An arginine on one strand of the target, a Kazal-like domain-containing protein from Phyllobacteriaceae, lay at the centre of the site, where two helices of a 91-residue minibinder reached it.

Target: MQYQPVCARRGGDRQTFANACLAEREGYRIVRDGPCRDGGGGGGGGEPTFCTREYAPVCARRHGQVRTFPNACEARAADYRVVGDGPC

Starting binder: QNFSKKTLNHLLKADQDFFNYIKDYIDPNIKDEAYDFLDDRFDRFVANGGKVKPKPKPKFKLKKGSLTFEELEYLFEAYMSEALRRAKAAA

Structure prediction before any mutation:
Amino acid sequence: MQYQPVCARRGGDRQTFANACLAEREGYRIVRDGPCRDGGGGGGGGEPTFCTREYAPVCARRHGQVRTFPNACEARAADYRVVGDGPC
Amino acid sequence: QNFSKKTLNHLLKADQDFFNYIKDYIDPNIKDEAYDFLDDRFDRFVANGGKVKPKPKPKFKLKKGSLTFEELEYLFEAYMSEALRRAKAAA
């Protein structure tokens, strides 16, 4: 079994499949390479991960919005994807 | 990544422009997923150095709410490839 997870949807249902073949077999459309994101898959039952105060700025983007963050942890907490070291 | 910071900034602007242009044409039933899908396609485009596989143009009409993932993928890849070409020509 090859595990190359994808996120797929069918109508209002969205779930992770072990690979694209399984998703397509069930009539789902691939909407993301990799597992579905539900706003962060933090550890079970605990408080959200705190970011350090380290200043190592990054440029990040989300849904057509581009922002400089003080560090990558803060970008991830805001659901932004880092595109490069340093400010935008 | 193979892109200079200057080229990457041009691609980031193009990504922003694409979202602003296309948002009203996306099928509202898939809008949240489509935004994540387009972010994934940007990541793939950059990771692959701007190489995309040729694909047949899907049949579609550009009207409000009409586009789904196949059309979005085609349009995004075409748009970003042109943006990359222009960024390199301006260098």

That residue, Arg61, touched binder Leu12 and Phe42 and formed salt bridges with binder Asp39 and Asp43. All structures and binding outcomes here were computed rather than measured. Each design carried substitutions made in the parent, meaning the best binder up to that point.

## Design 1

F19Q+E33W+D36Y was predicted to strongly disfavor complex formation. In the parent, Phe19 on helix 1 lay against target His63 and Gly64, while on helix 2 Glu33 paired with target Arg9 and Asp36 hydrogen-bonded to target His63. The variant could not be placed reliably, and no single substitution could be blamed.

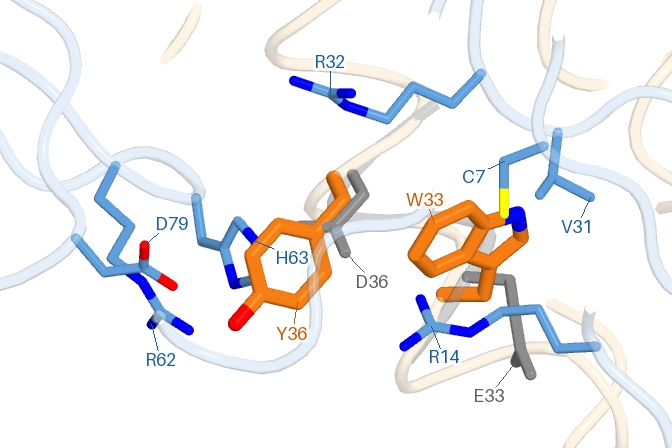
E33W and D36Y on the parent's pose near target Arg14, Val31, Arg32 and His63, with old side chains gray, new ones orange and target residues blue. The close-ups each come from a single predicted structure, whose polar contacts are dashed; some don't hold up in repeat predictions, and the text doesn't count them.

## Design 2

The Y35S variant was expected to bind far less tightly than the parent. Binder Tyr35 on helix 2 had rested against target His63, and with serine no dependable complex emerged. Serine was probably too short to replace the ring's contact.

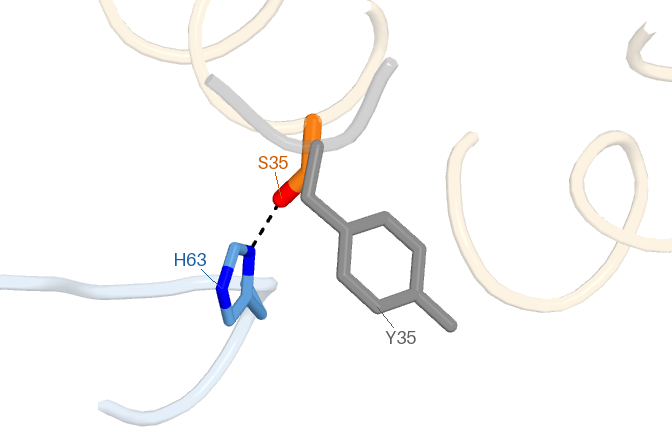
Y35S beside target His63.

## Design 3

In models of the complex, E33A+D39S+R44A bound far less favorably than the parent. It removed three helix 2 salt bridges, to target Arg9, Arg61 and Asp33 respectively, and left the binding mode uncertain. Binder Asp39 had also contacted target His63 and Arg81, making it a plausible but unisolated source of the loss.

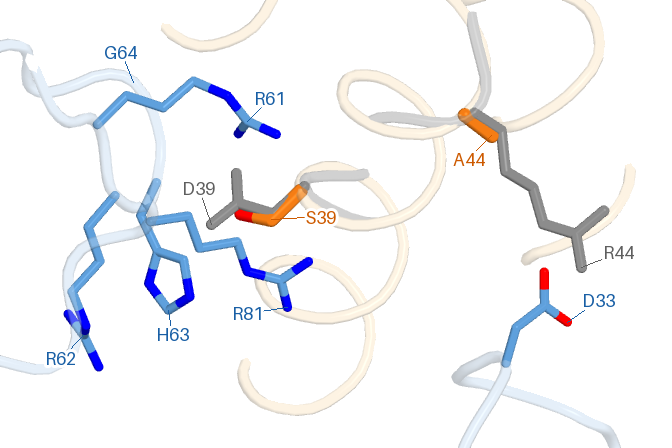
D39S and R44A on the parent's pose near target Asp33, Arg61, His63 and Arg81.

## Design 4

The binder bearing L12M was predicted to stick to the target worse than the parent. Leu12 on binder helix 1 had nestled among target Arg61, Val66 and Val83. Methionine is also hydrophobic but gave no reliable placement, suggesting that leucine's shape mattered.

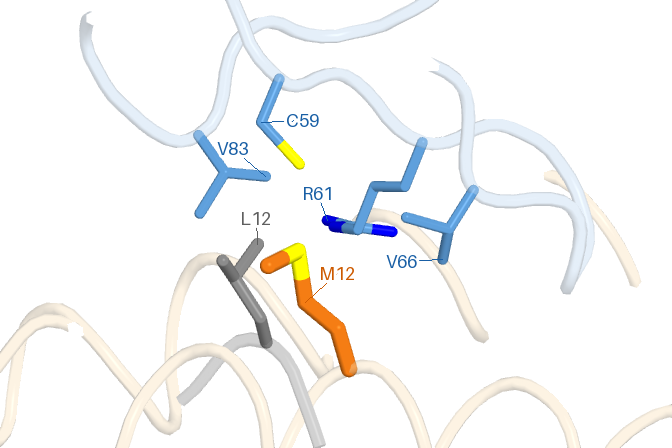
L12M among target Cys59, Arg61, Val66 and Val83.

## Design 5

L12D likely disfavored complex formation, by a large computed margin. No convincing arrangement replaced leucine's contacts. Although target Arg61 offered a positive charge nearby, burying a carboxylate against two valines was presumably too costly.

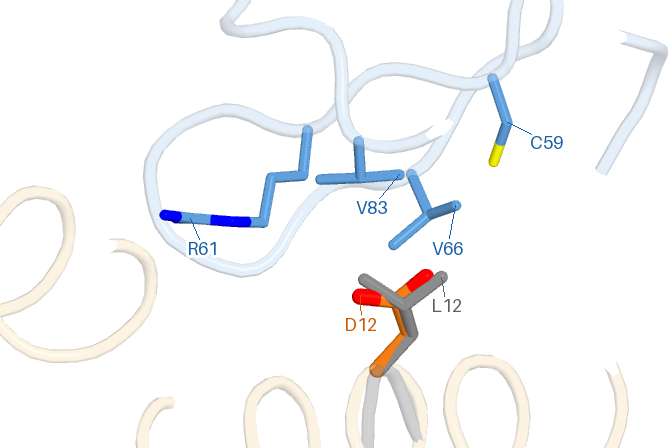
L12D on the parent's pose among target Cys59, Arg61, Val66 and Val83.

## Design 6

The L8D+D15S+F19Y variant was predicted to bind less tightly than the parent. On binder helix 1, Leu8 had covered target Val83, Asp15 had grazed target Arg61 and Gly64, and Phe19 had met target His63 and Gly64. The new complex was poorly defined. An acid facing valine may have hurt, though its effect was not separated from the others.

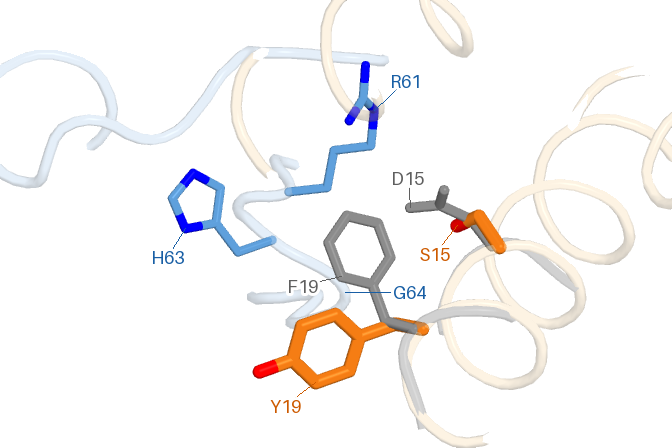
F19Y and D15S on the parent's pose near target Arg61, His63 and Gly64.

## Design 7

In the modelled complex, F37I bound about as favorably as the parent, and it was not kept. Phe37 on binder helix 2 had touched target Val31, whereas isoleucine made no lasting contact, so that interaction appeared dispensable.

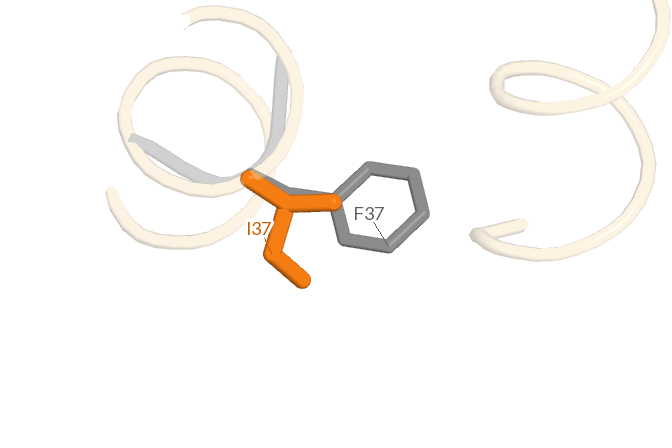
F37I with the parent laid onto the new pose and no target residue close enough to draw.

## Design 8

The binder bearing D15N+N29D was predicted to stick better than the parent, and replaced it. In a binder loop, Asp29 made a hydrogen bond through its backbone to target Arg9, where Asn29 had had no regular partner. Binder Asn15 only brushed target Gly64, and binder Asp39 lost its packing against target Arg61 but kept the salt bridge. The loop contact may explain the gain, although neither substitution was tried alone.

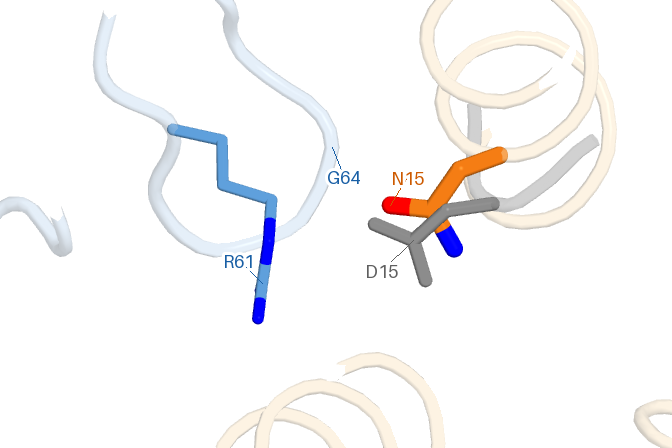
D15N near target Arg61 and Gly64.

## Design 9

D40Q was computed to strongly disfavor complex formation. Asp40 on binder helix 2 had formed a salt bridge with target Arg81, which neutral glutamine cannot do, and the variant found no settled position. This parent seemed to depend on that charge pair.

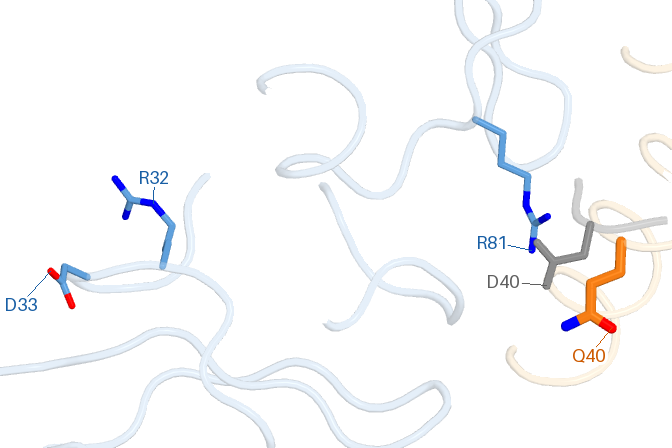
D40Q near target Arg32, Asp33 and Arg81.

## Design 10

The L12V+F19N+D39T variant was expected to bind far less tightly than the parent. It shortened the side chain facing target Val66 and Val83, removed a ring from target His63 and Gly64, and took an acidic partner from target Arg61. Any of these could have contributed, and no trustworthy complex resulted.

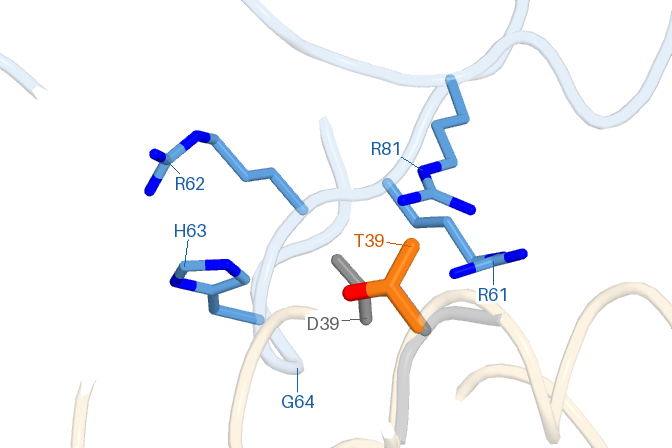
D39T on the parent's pose near target Arg61, His63 and Arg81.

## Design 11

In models of the complex, L8R+N15E+D36Y bound more favorably than the parent and was carried forward. Binder Arg8 retained the contact with target Val83, probably through its aliphatic stem. Glu15, longer than asparagine and charged, packed against target Arg61 and Gly64 and formed a salt bridge with that arginine. Tyr36 exchanged aspartate's hydrogen bond to target His63 for packing against it, and hydrogen-bonded to target Arg62 and Asp79.

Elsewhere, binder Asp39 gained a hydrogen bond to target His63, while binder Glu33 lost its salt bridge to target Arg9 and binder Phe69 left target Val31. Credit could not be divided, but D36Y, also present in design 1, was evidently tolerable in this company.

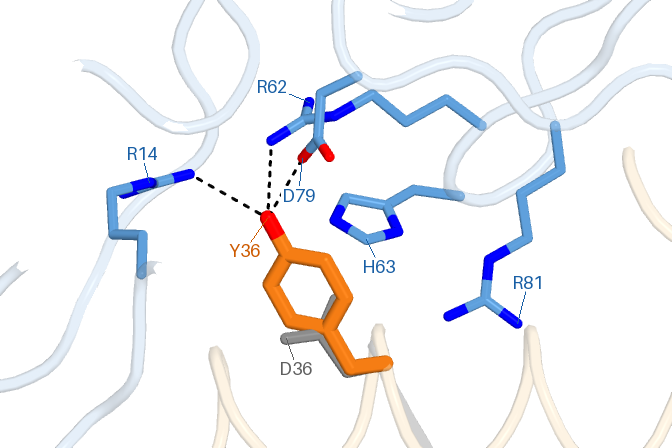
D36Y near target Arg62, His63 and Asp79, with the parent laid onto the new pose.

## Design 12

The binder bearing F69L was predicted to stick about as well as the parent, which was retained. Neither side chain at this helix 3 position consistently reached the target, which fitted the outcome.

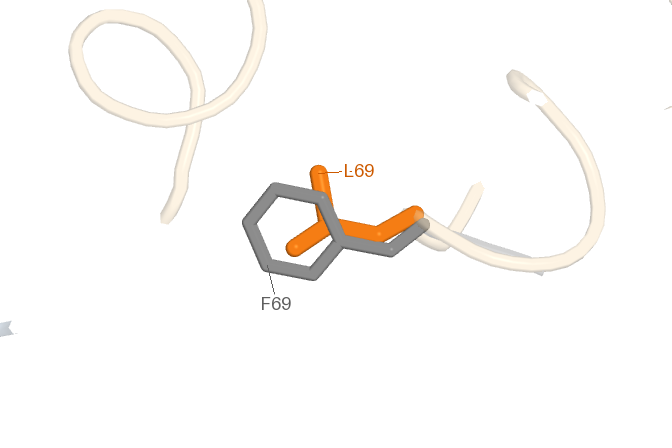
F69L with the parent laid onto the new pose and no target residue within drawing range.

## Design 13

D32W was predicted to weigh heavily against complex formation. Asp32 on binder helix 2 had made no persistent target contact, yet the variant could not be positioned with confidence. The contacts did not explain this result.

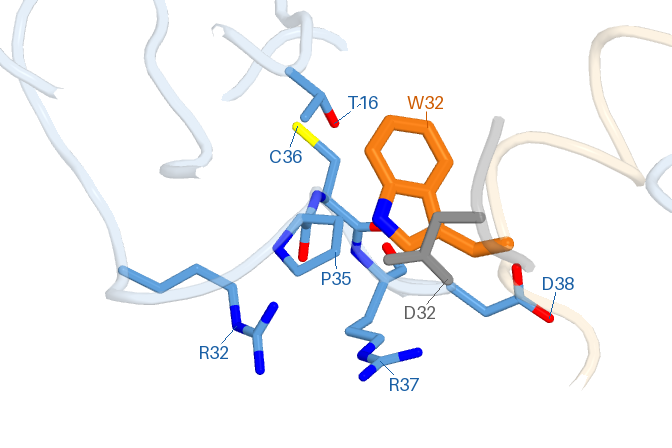
D32W on the parent's pose near target Thr16, Arg32, Pro35 and Arg37.

## Design 14

The D40Q variant, made this time from design 11, was predicted to bind far more tightly and became the parent. Gln40 gave up the salt bridge with target Arg81 and only skimmed that residue. Binder Tyr36 left target Arg62, His63 and Asp79 to lie along target Ile30 to Asp33, hydrogen-bonding to Asp33 and Arg81. Binder Asp32 now touched target Val31, and binder Glu33 packed against target Arg9 and regained their salt bridge.

The same substitution had fared badly in design 9, before Arg8, Glu15 and Tyr36 were present. One reading is that tyrosine could take over beside target Arg81, making the acid at position 40 unnecessary.

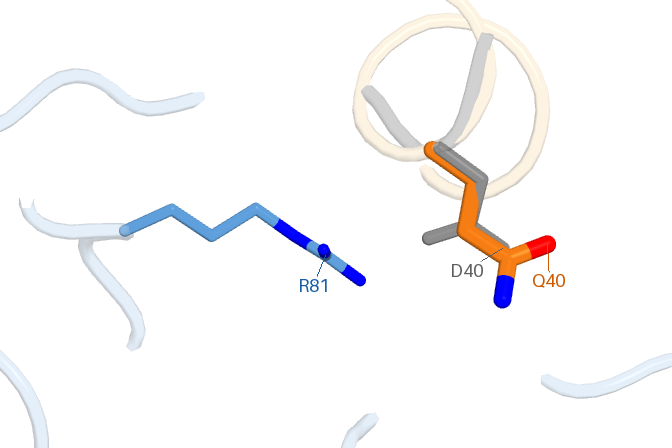
D40Q beside target Arg81, with the parent laid onto the new pose.

## Design 15

When modelled with the target, Q16T+D32Y bound far less favorably than the parent. Gln16 on binder helix 1 had touched target Gly64 and hydrogen-bonded to its backbone, while binder Asp32 had met target Val31. Threonine may have lacked the reach, or tyrosine the room, but the complex was too uncertain to tell.

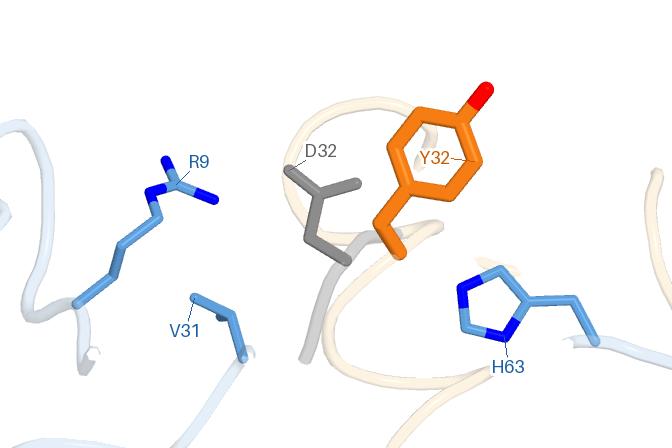
D32Y on the parent's pose near target Arg9, Val31 and His63.

## Design 16

The binder bearing R8L+Q16N+Y36D was expected to stick far worse than the parent. It restored leucine opposite target Val83, shortened the amide reaching target Gly64, and removed the ring lying along target Ile30 to Asp33. No clear binding mode remained. Losing tyrosine's broad contact was a plausible cause, though it was not isolated.

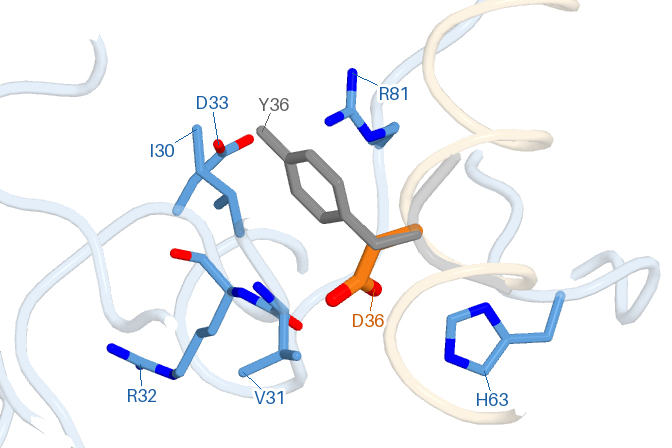
Y36D on the parent's pose near target Ile30, Val31, Arg32, Asp33 and Arg81.

## What the predictions favored

Design 14 was the best overall, with far better predicted binding than the starting binder, from which it differed by L8R+D15E+N29D+D36Y+D40Q.

Final binder: QNFSKKTRNHLLKAEQDFFNYIKDYIDPDIKDEAYYFLDQRFDRFVANGGKVKPKPKPKFKLKKGSLTFEELEYLFEAYMSEALRRAKAAA

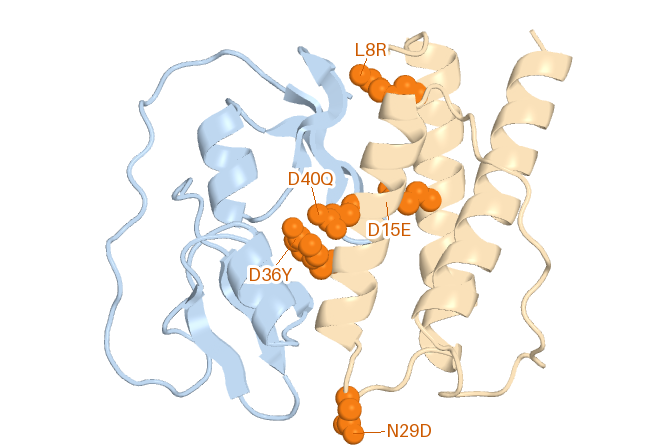
The final complex, with the target pale blue, the binder pale orange and side chains that differ from the start as orange spheres.

The predictions favored well-placed acids against the target's arginines: binder Glu15, Asp39 and Asp43 around Arg61, Asp43 also at Arg81, and Glu33 at Arg9, supported by the backbone of Asp29. They favored leucine at binder position 12, against target Val66 and Val83, and tyrosine at 35, against target His63. The best model also had Phe19 on that histidine, a long side chain at 8 over target Val83, and Gln16 reaching the backbone of target Gly64, although these positions were varied only in combinations. Tyr36 covered the target strand from Ile30 to Asp33, and neutral glutamine at 40 was favored only once Arg8, Glu15 and Tyr36 were in place.

The predictions argued against methionine or aspartate at binder position 12, serine at 35 and tryptophan at 32. Every combination that replaced Gln16, Phe19 or Asp39 also lost ground, whereas the hydrophobic swaps at 37 and 69 made little difference.